The target is a ribosomal subunit interface protein from Candidatus Curtissbacteria.

Target sequence: MKVSITAIHLKEFPKAKEYAQSKIESLAKYHPHLEAVNVRLIGKKSHRGQEQDYYCELIIHIPKHRIEILDSERAINKAIDKAIERAKKTLVRYKEKGISKKHKAAIRAKTVRRI

Starting nanobody, numbered sequentially along the chain: QVQLQESGGGLVQAGGSLRLSCAASGSVSSIFAMGWYRQAPGKQRELVAHSTKSGYLNYADSVKGRFTISRDNAKNTVYLQMNSLKPEDTAVYYCNAFEFDSSGPVIDYWGQGTQVTVSS

The two are predicted to dock like this:
Amino acid sequence: MKVSITAIHLKEFPKAKEYAQSKIESLAKYHPHLEAVNVRLIGKKSHRGQEQDYYCELIIHIPKHRIEILDSERAINKAIDKAIERAKKTLVRYKEKGISKKHKAAIRAKTVRRI
Amino acid sequence: QVQLQESGGGLVQAGGSLRLSCAASGSVSSIFAMGWYRQAPGKQRELVAHSTKSGYLNYADSVKGRFTISRDNAKNTVYLQMNSLKPEDTAVYYCNAFEFDSSGPVIDYWGQGTQVTVSS
């Protein structure tokens, strides 16, 4: 699995990068053929004031698919957590779709034979 | 509020070994990573190694293969085993712990520093 982590307007990038790397390593167990994860960490001030929004973009490559996730929170570690949690669910769903497609094909084959 | 207590520095000949330790106390449950930075005279403080709660390890390139960080989560303590020491490893070594504040900033905690001197 190849990992790339970059930042835009993020003052504390070295430590946010450490956090993201530690969380991305956990993704490998949710899909057997995880090829790459590209991460972009984004700091952005609210147009209206003092609050800062943080974004985590994940681009995840598995065979024949590209998964794109963008999540935001008031803290960069929380944005990362939110994006990673959606990534886990999405990776499991792709793995289960493969199992479900095989199951549905087996059911249709049995139905045809009964006729 | 986190307090860091470090020990284990000293004088050693090149090729020798030292083991540093750093114990964290106080509000330790939110600490994300613990480890060491070092600062040689006339140079900027640089990361040496961190260990996260989940076991992710981050090393500076200059120490990979020679230094090993480990963590005892029950004691909130990290250890730095420094092998094959070189004169260029001479520095003050500072224990560091960090966490993320609920509103976004990184919060750093620092130890007092311990001198490591490697003679040729």
């Amino acid at each position: 699995m190849k990992v790339s982590i970059t930042a835009i307007h993020l003052k504390e990038f070295p430590k946010a990068k450490e956090y993201a790397q530690s969380k991305i390593e956990s993704l490998a167990k949710y899909h057997p053929h995880l090829e790459a994860v590209n991460v972009r960490l984004i700091g952005k001030k609210s147009h209206r004031g003092q609050e800062q929004d943080y974004y985590c973009e994940l681009i995840i490559h598995i065979p024949k698919h590209r998964i794109e996730i963008l999540d935001s929170e008031r803290a960069i570690n929380k944005a990362i957590d939110k994006a990673i949690e959606r990534a886990k669910k999405t990776l499991v769903r792709y793995k289960e779709k493969g199992i479900s497609k095989k199951h549905k094909a087996a059911i249709r084959a049995k139905t045809v034979r009964r006729i | 509020q986190v307090q860091l207590q470090e020990s284990g520095g000293g004088l050693v000949q090149a090729g020798g070994s030292l083991r540093l330790s750093c114990a964290a106390s106080g509000s330790v449950s939110s600490i994300f990573a613990m480890g060491w930075y070092r600062q040689a005279p006339g140079k900027q403080r640089e990361l040496v190694a961190h260990s996260t709660k989940s076991g992710y390890l981050n090393y500076a390139d200059s120490v990979k293969g020679r230094f090993t960080i480990s963590r005892d989560n029950a004691k909130n303590t990290v250890y730095l085993q420094m092998n094959s020491l070189k004169p260029e490893d001479t520095a003050v070594y500072y224990c560091n712990a960090f966490e993320f504040d609920s509103s976004g900033p990184v919060i750093d905690y620092w130890g007092q520093g311990t001198q490591v001197t490697v003679s040729s």

All structures and effects described here came from computation, and none was measured in an experiment.

## Mutant 1: P105D

The swap P105D, in the binder's CDR3, ranked higher than the starting design. The proline had only grazed the target's E12, and the aspartate made no lasting contact, while the binder's F100 lost its packing against the target's A16 and I76. The contacts therefore did not explain the gain, though removing a proline may have let the loop settle differently. D105 was carried forward.

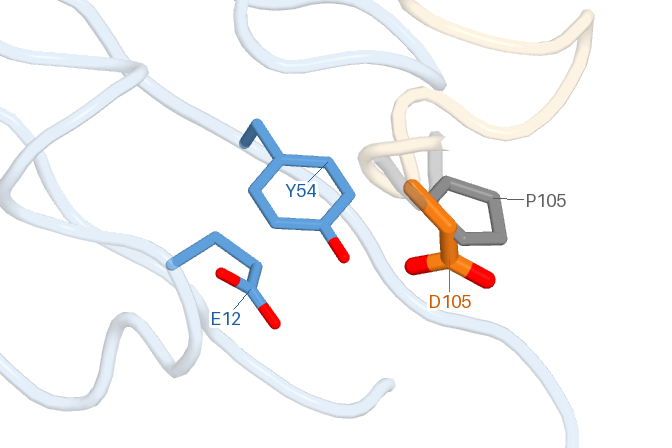
P105D beside the target's E12 and Y54, with the old side chain in gray, the new one in orange and target residues in blue. In every panel, a dashed line is a polar contact in that particular model; the text follows the consensus of the predictions, so the two can differ.

## Mutant 2: N96T

N96T, at the base of CDR3, was predicted to weaken binding sharply relative to the best design so far. The asparagine had made only a glancing contact with the target's K15, yet with threonine the complex could not be modelled reliably. Perhaps N96 helped support the loop in a way that a branched side chain could not. The swap was dropped.

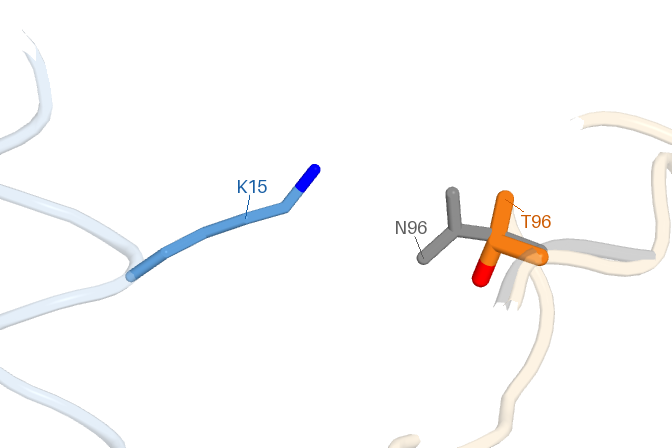
N96T laid onto the earlier design's pose, near the target's K15.

## Mutant 3: S103G

With S103G in CDR3, the ranking was essentially unchanged. The serine had brushed the target's loop residues R74 and A75, and the glycine did the same, also coming just within reach of the target's Y54. The hydroxyl apparently contributed little at this edge of the site. The best design so far kept its serine.

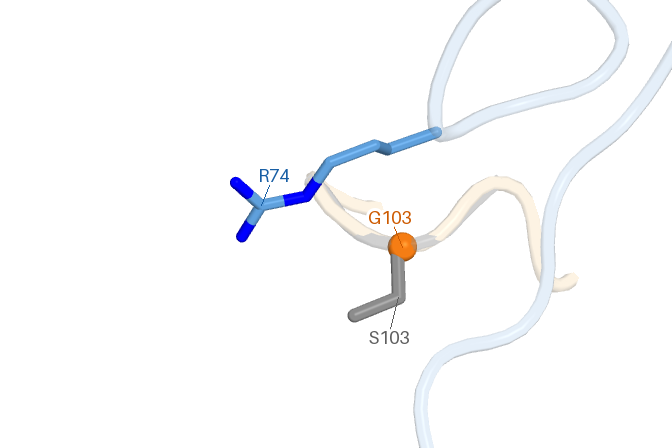
S103G next to the target's R74.

## Mutant 4: Y56R

The CDR2 swap Y56R ranked far lower than the best design so far. The tyrosine had lain against Q21, S22 and E25 on a target helix, and without it no trustworthy binding arrangement emerged. Arginine might seem a natural partner for E25, but a flexible, charged chain was probably a poor substitute for a flat ring resting across the helix. Y56 stayed.

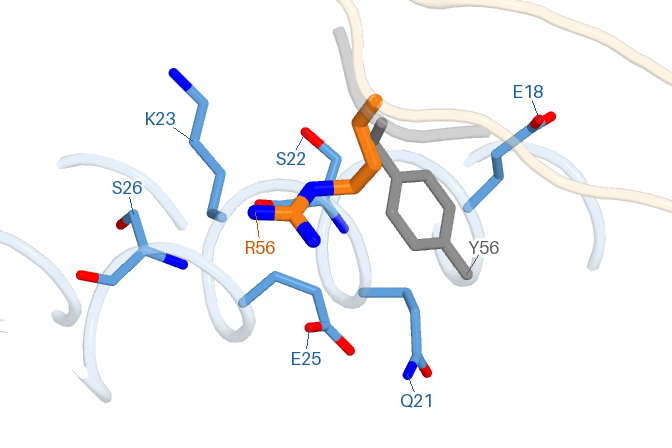
Y56R laid onto the earlier design's pose, facing target residues including Q21, S22 and E25.

## Mutant 5: F98H

Putting histidine into CDR3 with F98H was predicted to weaken binding greatly. The phenylalanine had packed against the target's K15 and E18, whereas the mutant's placement on the target was uncertain. Lysine and glutamate have nonpolar stems beneath their charged tips, and a smaller, more polar ring likely covered them less well. The swap was set aside.

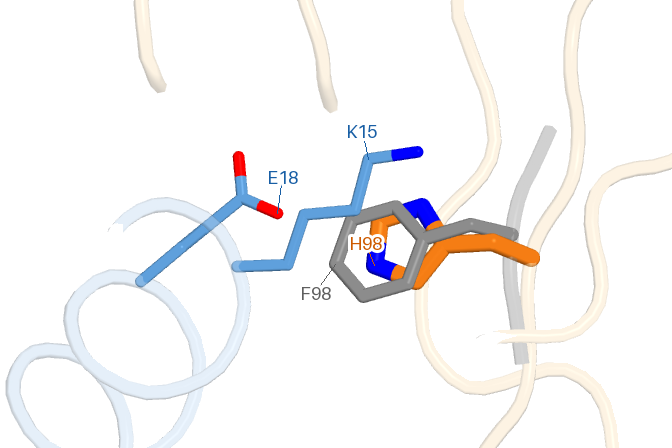
F98H with the target's K15 and E18.

## Mutant 6: H50L

H50L, in CDR2, ranked about level with the best design so far. The histidine had both packed against the target's E18 and hydrogen-bonded to it, and leucine kept only the packing. Meanwhile the binder's Y56 picked up a hydrogen bond to E18, which may have made up the difference. With nothing gained, H50 was retained.

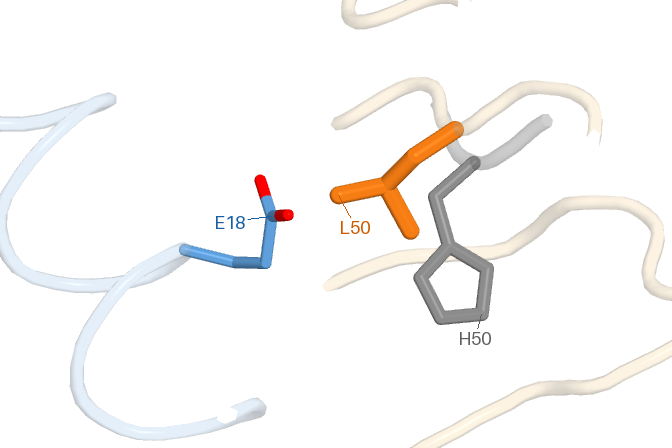
H50L beside the target's E18.

## Mutant 7: Y56W and F98L

Together, Y56W in CDR2 and F98L in CDR3 ranked much lower. The original rings had covered the target's Q21, S22 and E25 and its K15 and E18, respectively, and the double mutant gave no dependable model of the complex. Both replacements were still hydrophobic, which hinted that shape mattered too, but the loss could not be assigned to either swap. Neither was kept.

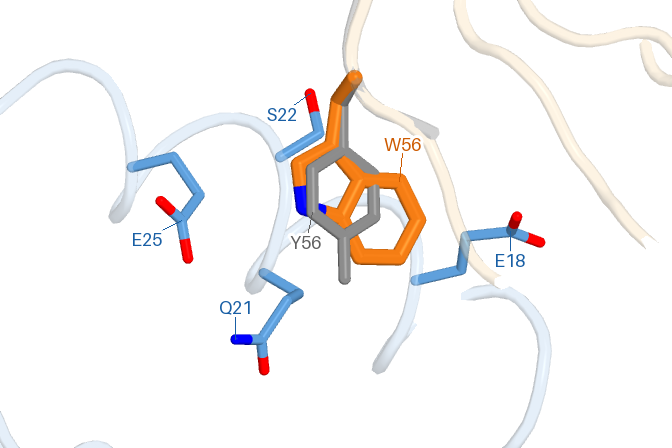
Y56W laid onto the earlier design's pose, with the target's E18, Q21, S22 and E25.

## Mutant 8: D108E

Lengthening an acidic CDR3 side chain with D108E brought a large predicted weakening of binding. The aspartate had formed a salt bridge with the target's K15, and with glutamate the binder could no longer be placed with confidence. Since the charge was the same, the likely problem was geometry: an extra methylene shifts the carboxylate and gives it more freedom to move. D108 remained.

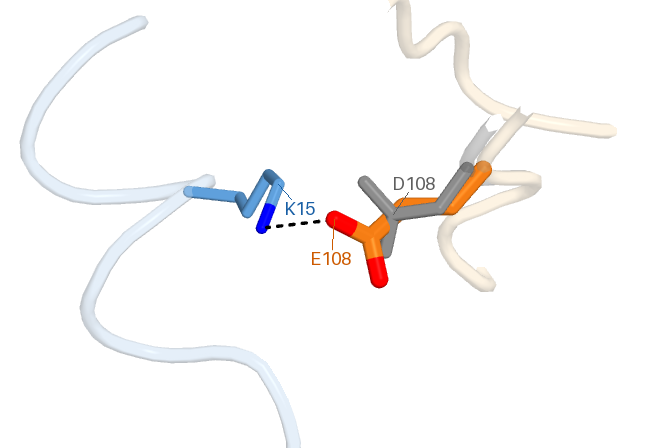
D108E opposite the target's K15.

## Mutant 9: K53S and S103R

The mutant combining K53S in CDR2 with S103R in CDR3 ranked higher than the best design so far. Neither lysine nor serine at binder position 53 touched the target consistently. R103 skimmed the target's R74 and A75, as the serine had, and now its Y54 too. These faint contacts offered no clear explanation, and neither swap could be credited alone. Both were carried forward alongside D105.

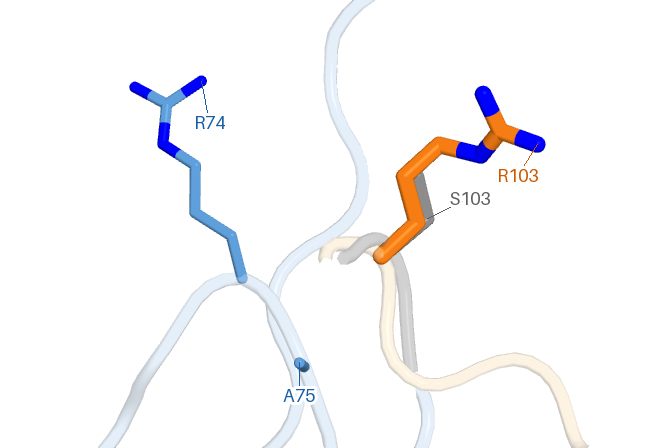
S103R near the target's R74 and A75.

## Mutant 10: H50I

H50I was predicted to weaken binding substantially. Isoleucine still packed against the target's E18 but could not supply the histidine's hydrogen bond. Leucine had lost the same bond at no apparent cost, albeit in an earlier design, so that loss alone was an incomplete explanation. This time the binder's Y56 gained no replacement bond, and isoleucine's branch near the backbone may also have fitted poorly. The histidine stayed.

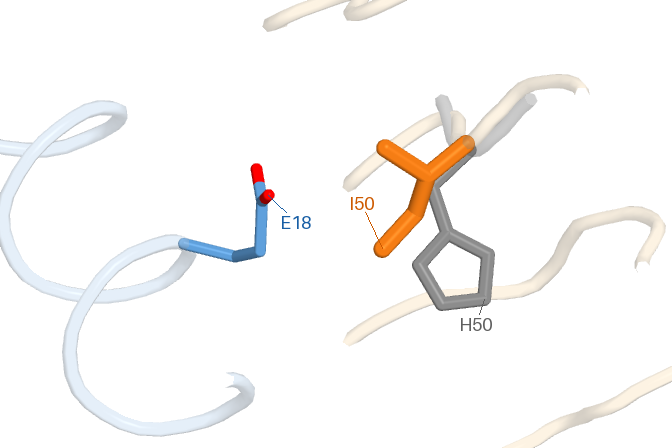
H50I alongside the target's E18.

## Mutant 11: E99R and D105P

Pairing E99R with D105P, which restored the original CDR3 proline, sent the design far lower in the ranking. Binder position 99 had no stable target contact before or after. P105 again grazed the target's E12, and the binder's F98 and F100 regained packing on the target's E18 and I76, respectively, so the contacts did not account for the drop. Undoing the first swap may have contributed, but so may the added positive charge at 99. Both swaps were discarded.

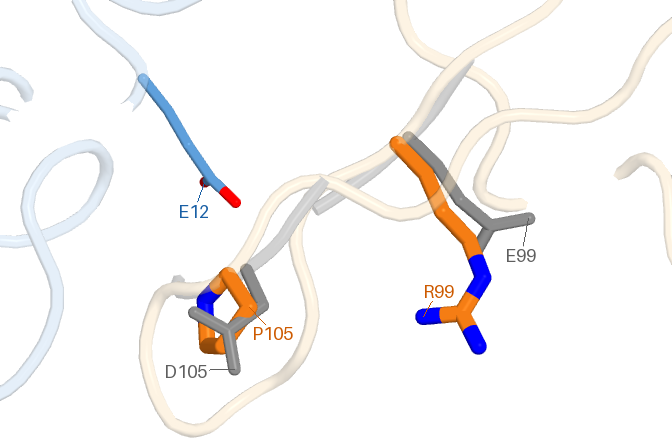
D105P and E99R, shown with the target's E12.

## Mutant 12: F32Y

Adding a hydroxyl in CDR1 through F32Y ranked much lower than the best design so far. The phenylalanine had packed against the target's Y19 and S22. Tyrosine held on to Y19 and hydrogen-bonded to S22, but the binder's T52 lost both its hydrogen bond and its packing with that serine. The new hydroxyl seemed to displace an existing partner, making the new bond a poor trade. F32 was retained.

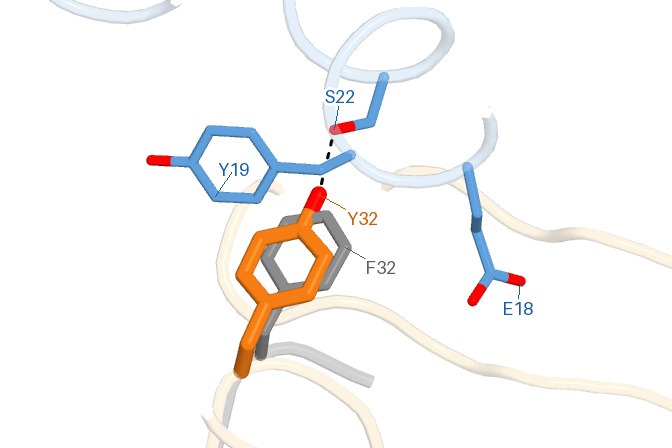
F32Y among the target's E18, Y19 and S22.

## Mutant 13: S54T

S54T, in the binder's CDR2, was predicted to strengthen binding. The serine had hydrogen-bonded to the target's S22, whereas threonine packed against both S22 and K23. The binder's T52 also gave up its hydrogen bond to S22. The added methyl group plausibly made a snugger fit against the helix, worth more than the polar contacts it replaced. This mutant became the best design so far.

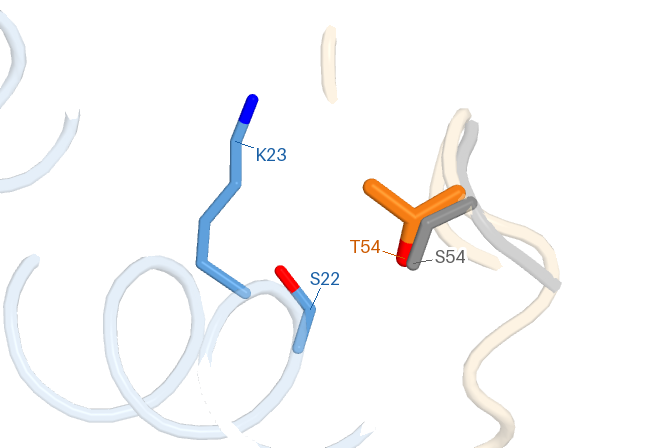
S54T against the target's S22 and K23.

## Mutant 14: N96D and G104L

Two CDR3 swaps, N96D and G104L, together ranked far lower. Previously N96 had lightly touched the target's K15, and G104 its A75, I76 and N77, but the mutant produced no reliable bound model. An acid near K15 and a leucine near I76 might each look attractive. However, leucine could have crowded the loop or restricted its backbone, and N96 had already proved sensitive to change. The two effects could not be separated, and neither swap was kept.

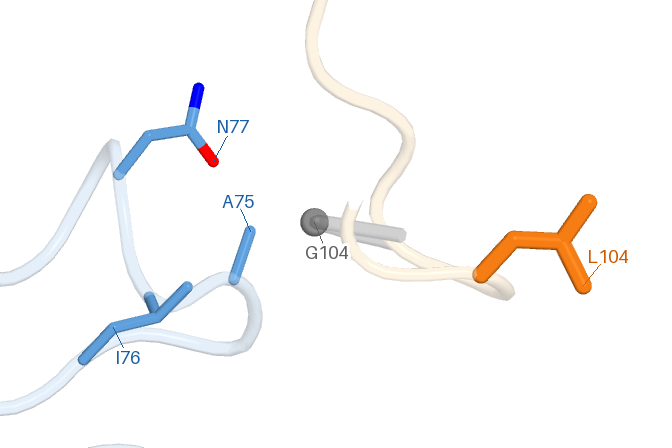
G104L laid onto the earlier design's pose, near the target's A75, I76 and N77.

## Mutant 15: N58Y

For N58Y in CDR2, the prediction was weaker binding. The asparagine had hydrogen-bonded to the target's E18 and packed against it, while tyrosine made only marginal contact. The binder's T52 lost its packing on E18 as well. The ring was probably too long to put its hydroxyl where the compact amide had been. N58 stayed in place.

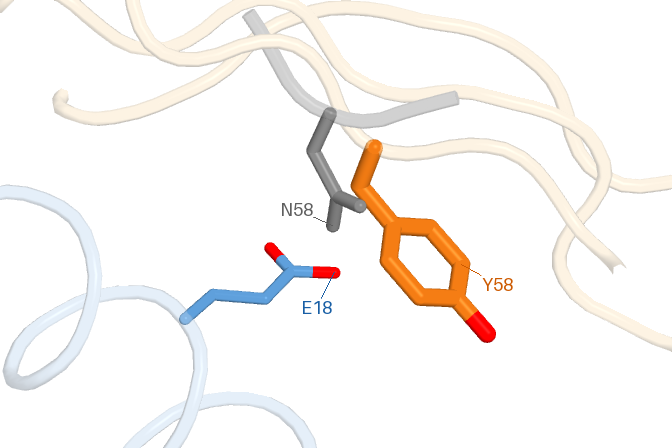
N58Y next to the target's E18.

## Mutant 16: Y56L

Y56L ranked far lower than the best design so far. Leucine kept the packing on the target's Q21 and S22 but no longer reached E25, and the binder's T54 lost the target's K23. The binder's T52 and T54 gained hydrogen bonds to S22, and its F32 gained packing on E18, without rescuing the design. Taken with the arginine result, this suggested that the helix called for tyrosine's broad, rigid shape. The swap was dropped.

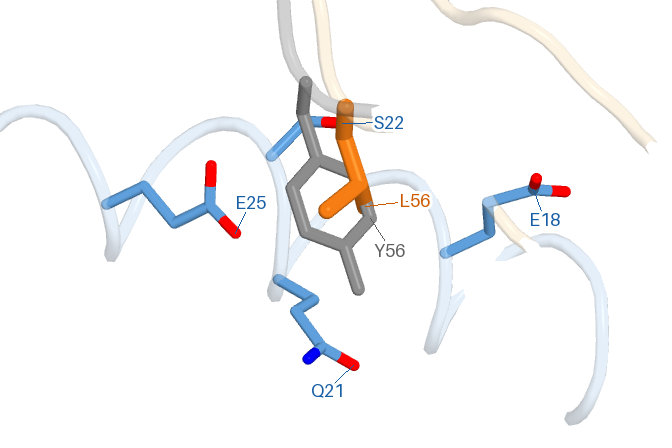
Y56L facing the target's E18, Q21, S22 and E25.

## Mutant 17: T52Q and Y56D

A CDR2 mutant carrying T52Q and Y56D was predicted to bind much more weakly. Q52 replaced threonine's packing on the target's E18 and S22 with hydrogen bonds. D56 hydrogen-bonded to S22 too, but it lost the tyrosine's packing and brought a negative charge close to the target's E25. The binder's T54 came away from S22 and K23, although its F32, F98 and F100 gained some packing. Repulsion and lost packing in CDR2 were plausible causes, with each swap's share unknown. Neither was carried forward.

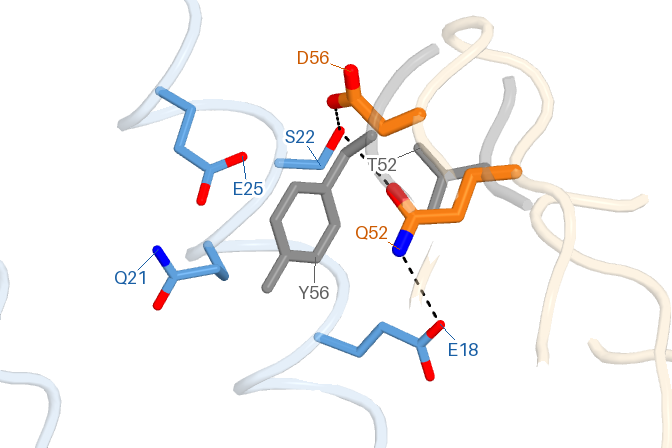
Y56D and T52Q with the target's E18, Q21, S22 and E25.

## Mutant 18: Y56Q and F98E

Y56Q combined with F98E also ranked much lower. The tyrosine had covered the target's Q21, S22 and E25, and the phenylalanine had rested on its K15. With both rings gone, no convincing complex was modelled. Glutamate could in principle pair with K15, but it would also lie near the target's acidic E18. The result fitted the earlier losses at both binder positions without showing which mattered more here, and the swaps were not kept.

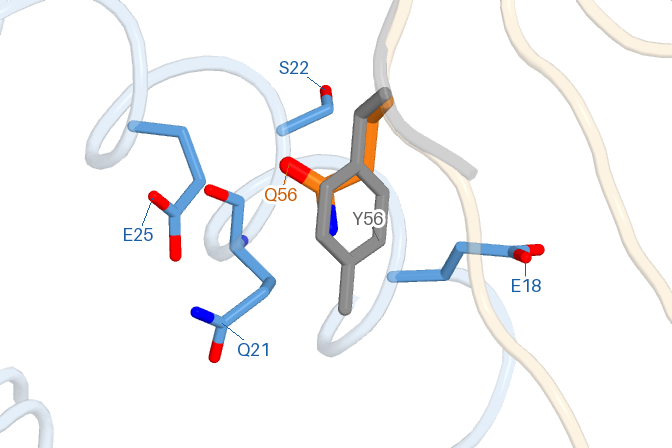
Y56Q laid onto the earlier design's pose, beside the target's E18, Q21, S22 and E25.

## The final design

The best design overall was mutant 13, carrying K53S, S54T, S103R and P105D. It ranked far higher than the starting nanobody, and its interface was predicted with confidence.

Final sequence: QVQLQESGGGLVQAGGSLRLSCAASGSVSSIFAMGWYRQAPGKQRELVAHSTSTGYLNYADSVKGRFTISRDNAKNTVYLQMNSLKPEDTAVYYCNAFEFDSRGDVIDYWGQGTQVTVSS

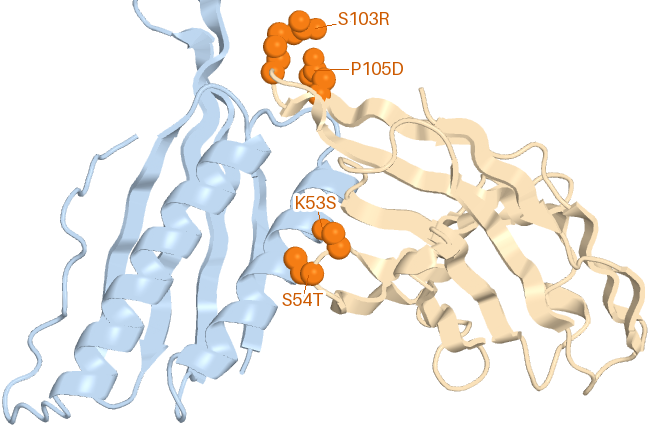
The whole final complex, with the target in pale blue, the binder in pale orange and the side chains that differ from the start as orange spheres.

## What this target wants from a binder

The predictions favored a binder that covered the target's helix from K15 to E25 with aromatic rings, supported by a few precisely placed polar groups. On the binder, that meant tyrosine at 56 across the target's Q21, S22 and E25, and phenylalanine at 98 on K15 and at 32 on Y19. Every mutant that altered one of these rings ranked far lower. The binder's F100, on the target's Y19 and N77, and V106, on E12 and K15, extended the packing, though neither was varied.

For the target's charged residues, the predictions favored a short acid, binder D108, opposite K15, and compact hydrogen-bonding partners, binder H50 and N58, around E18. Leucine was tolerated at 50, but isoleucine was not. Near the target's S22 and K23, they favored small side chains that packed closely, with threonine preferred over serine at binder position 54 and T52 alongside it.

The changes to avoid were replacing the rings, lengthening D108, enlarging N58 and disturbing N96, and probably also putting an acid near the target's E25. New hydrogen bonds to the target's S22 did not pay off in mutants that lost packing. The predicted gains came from the periphery, through one added methyl group and swaps at binder positions 53, 103 and 105 that the contacts left unexplained, while the central side chains stayed as they were.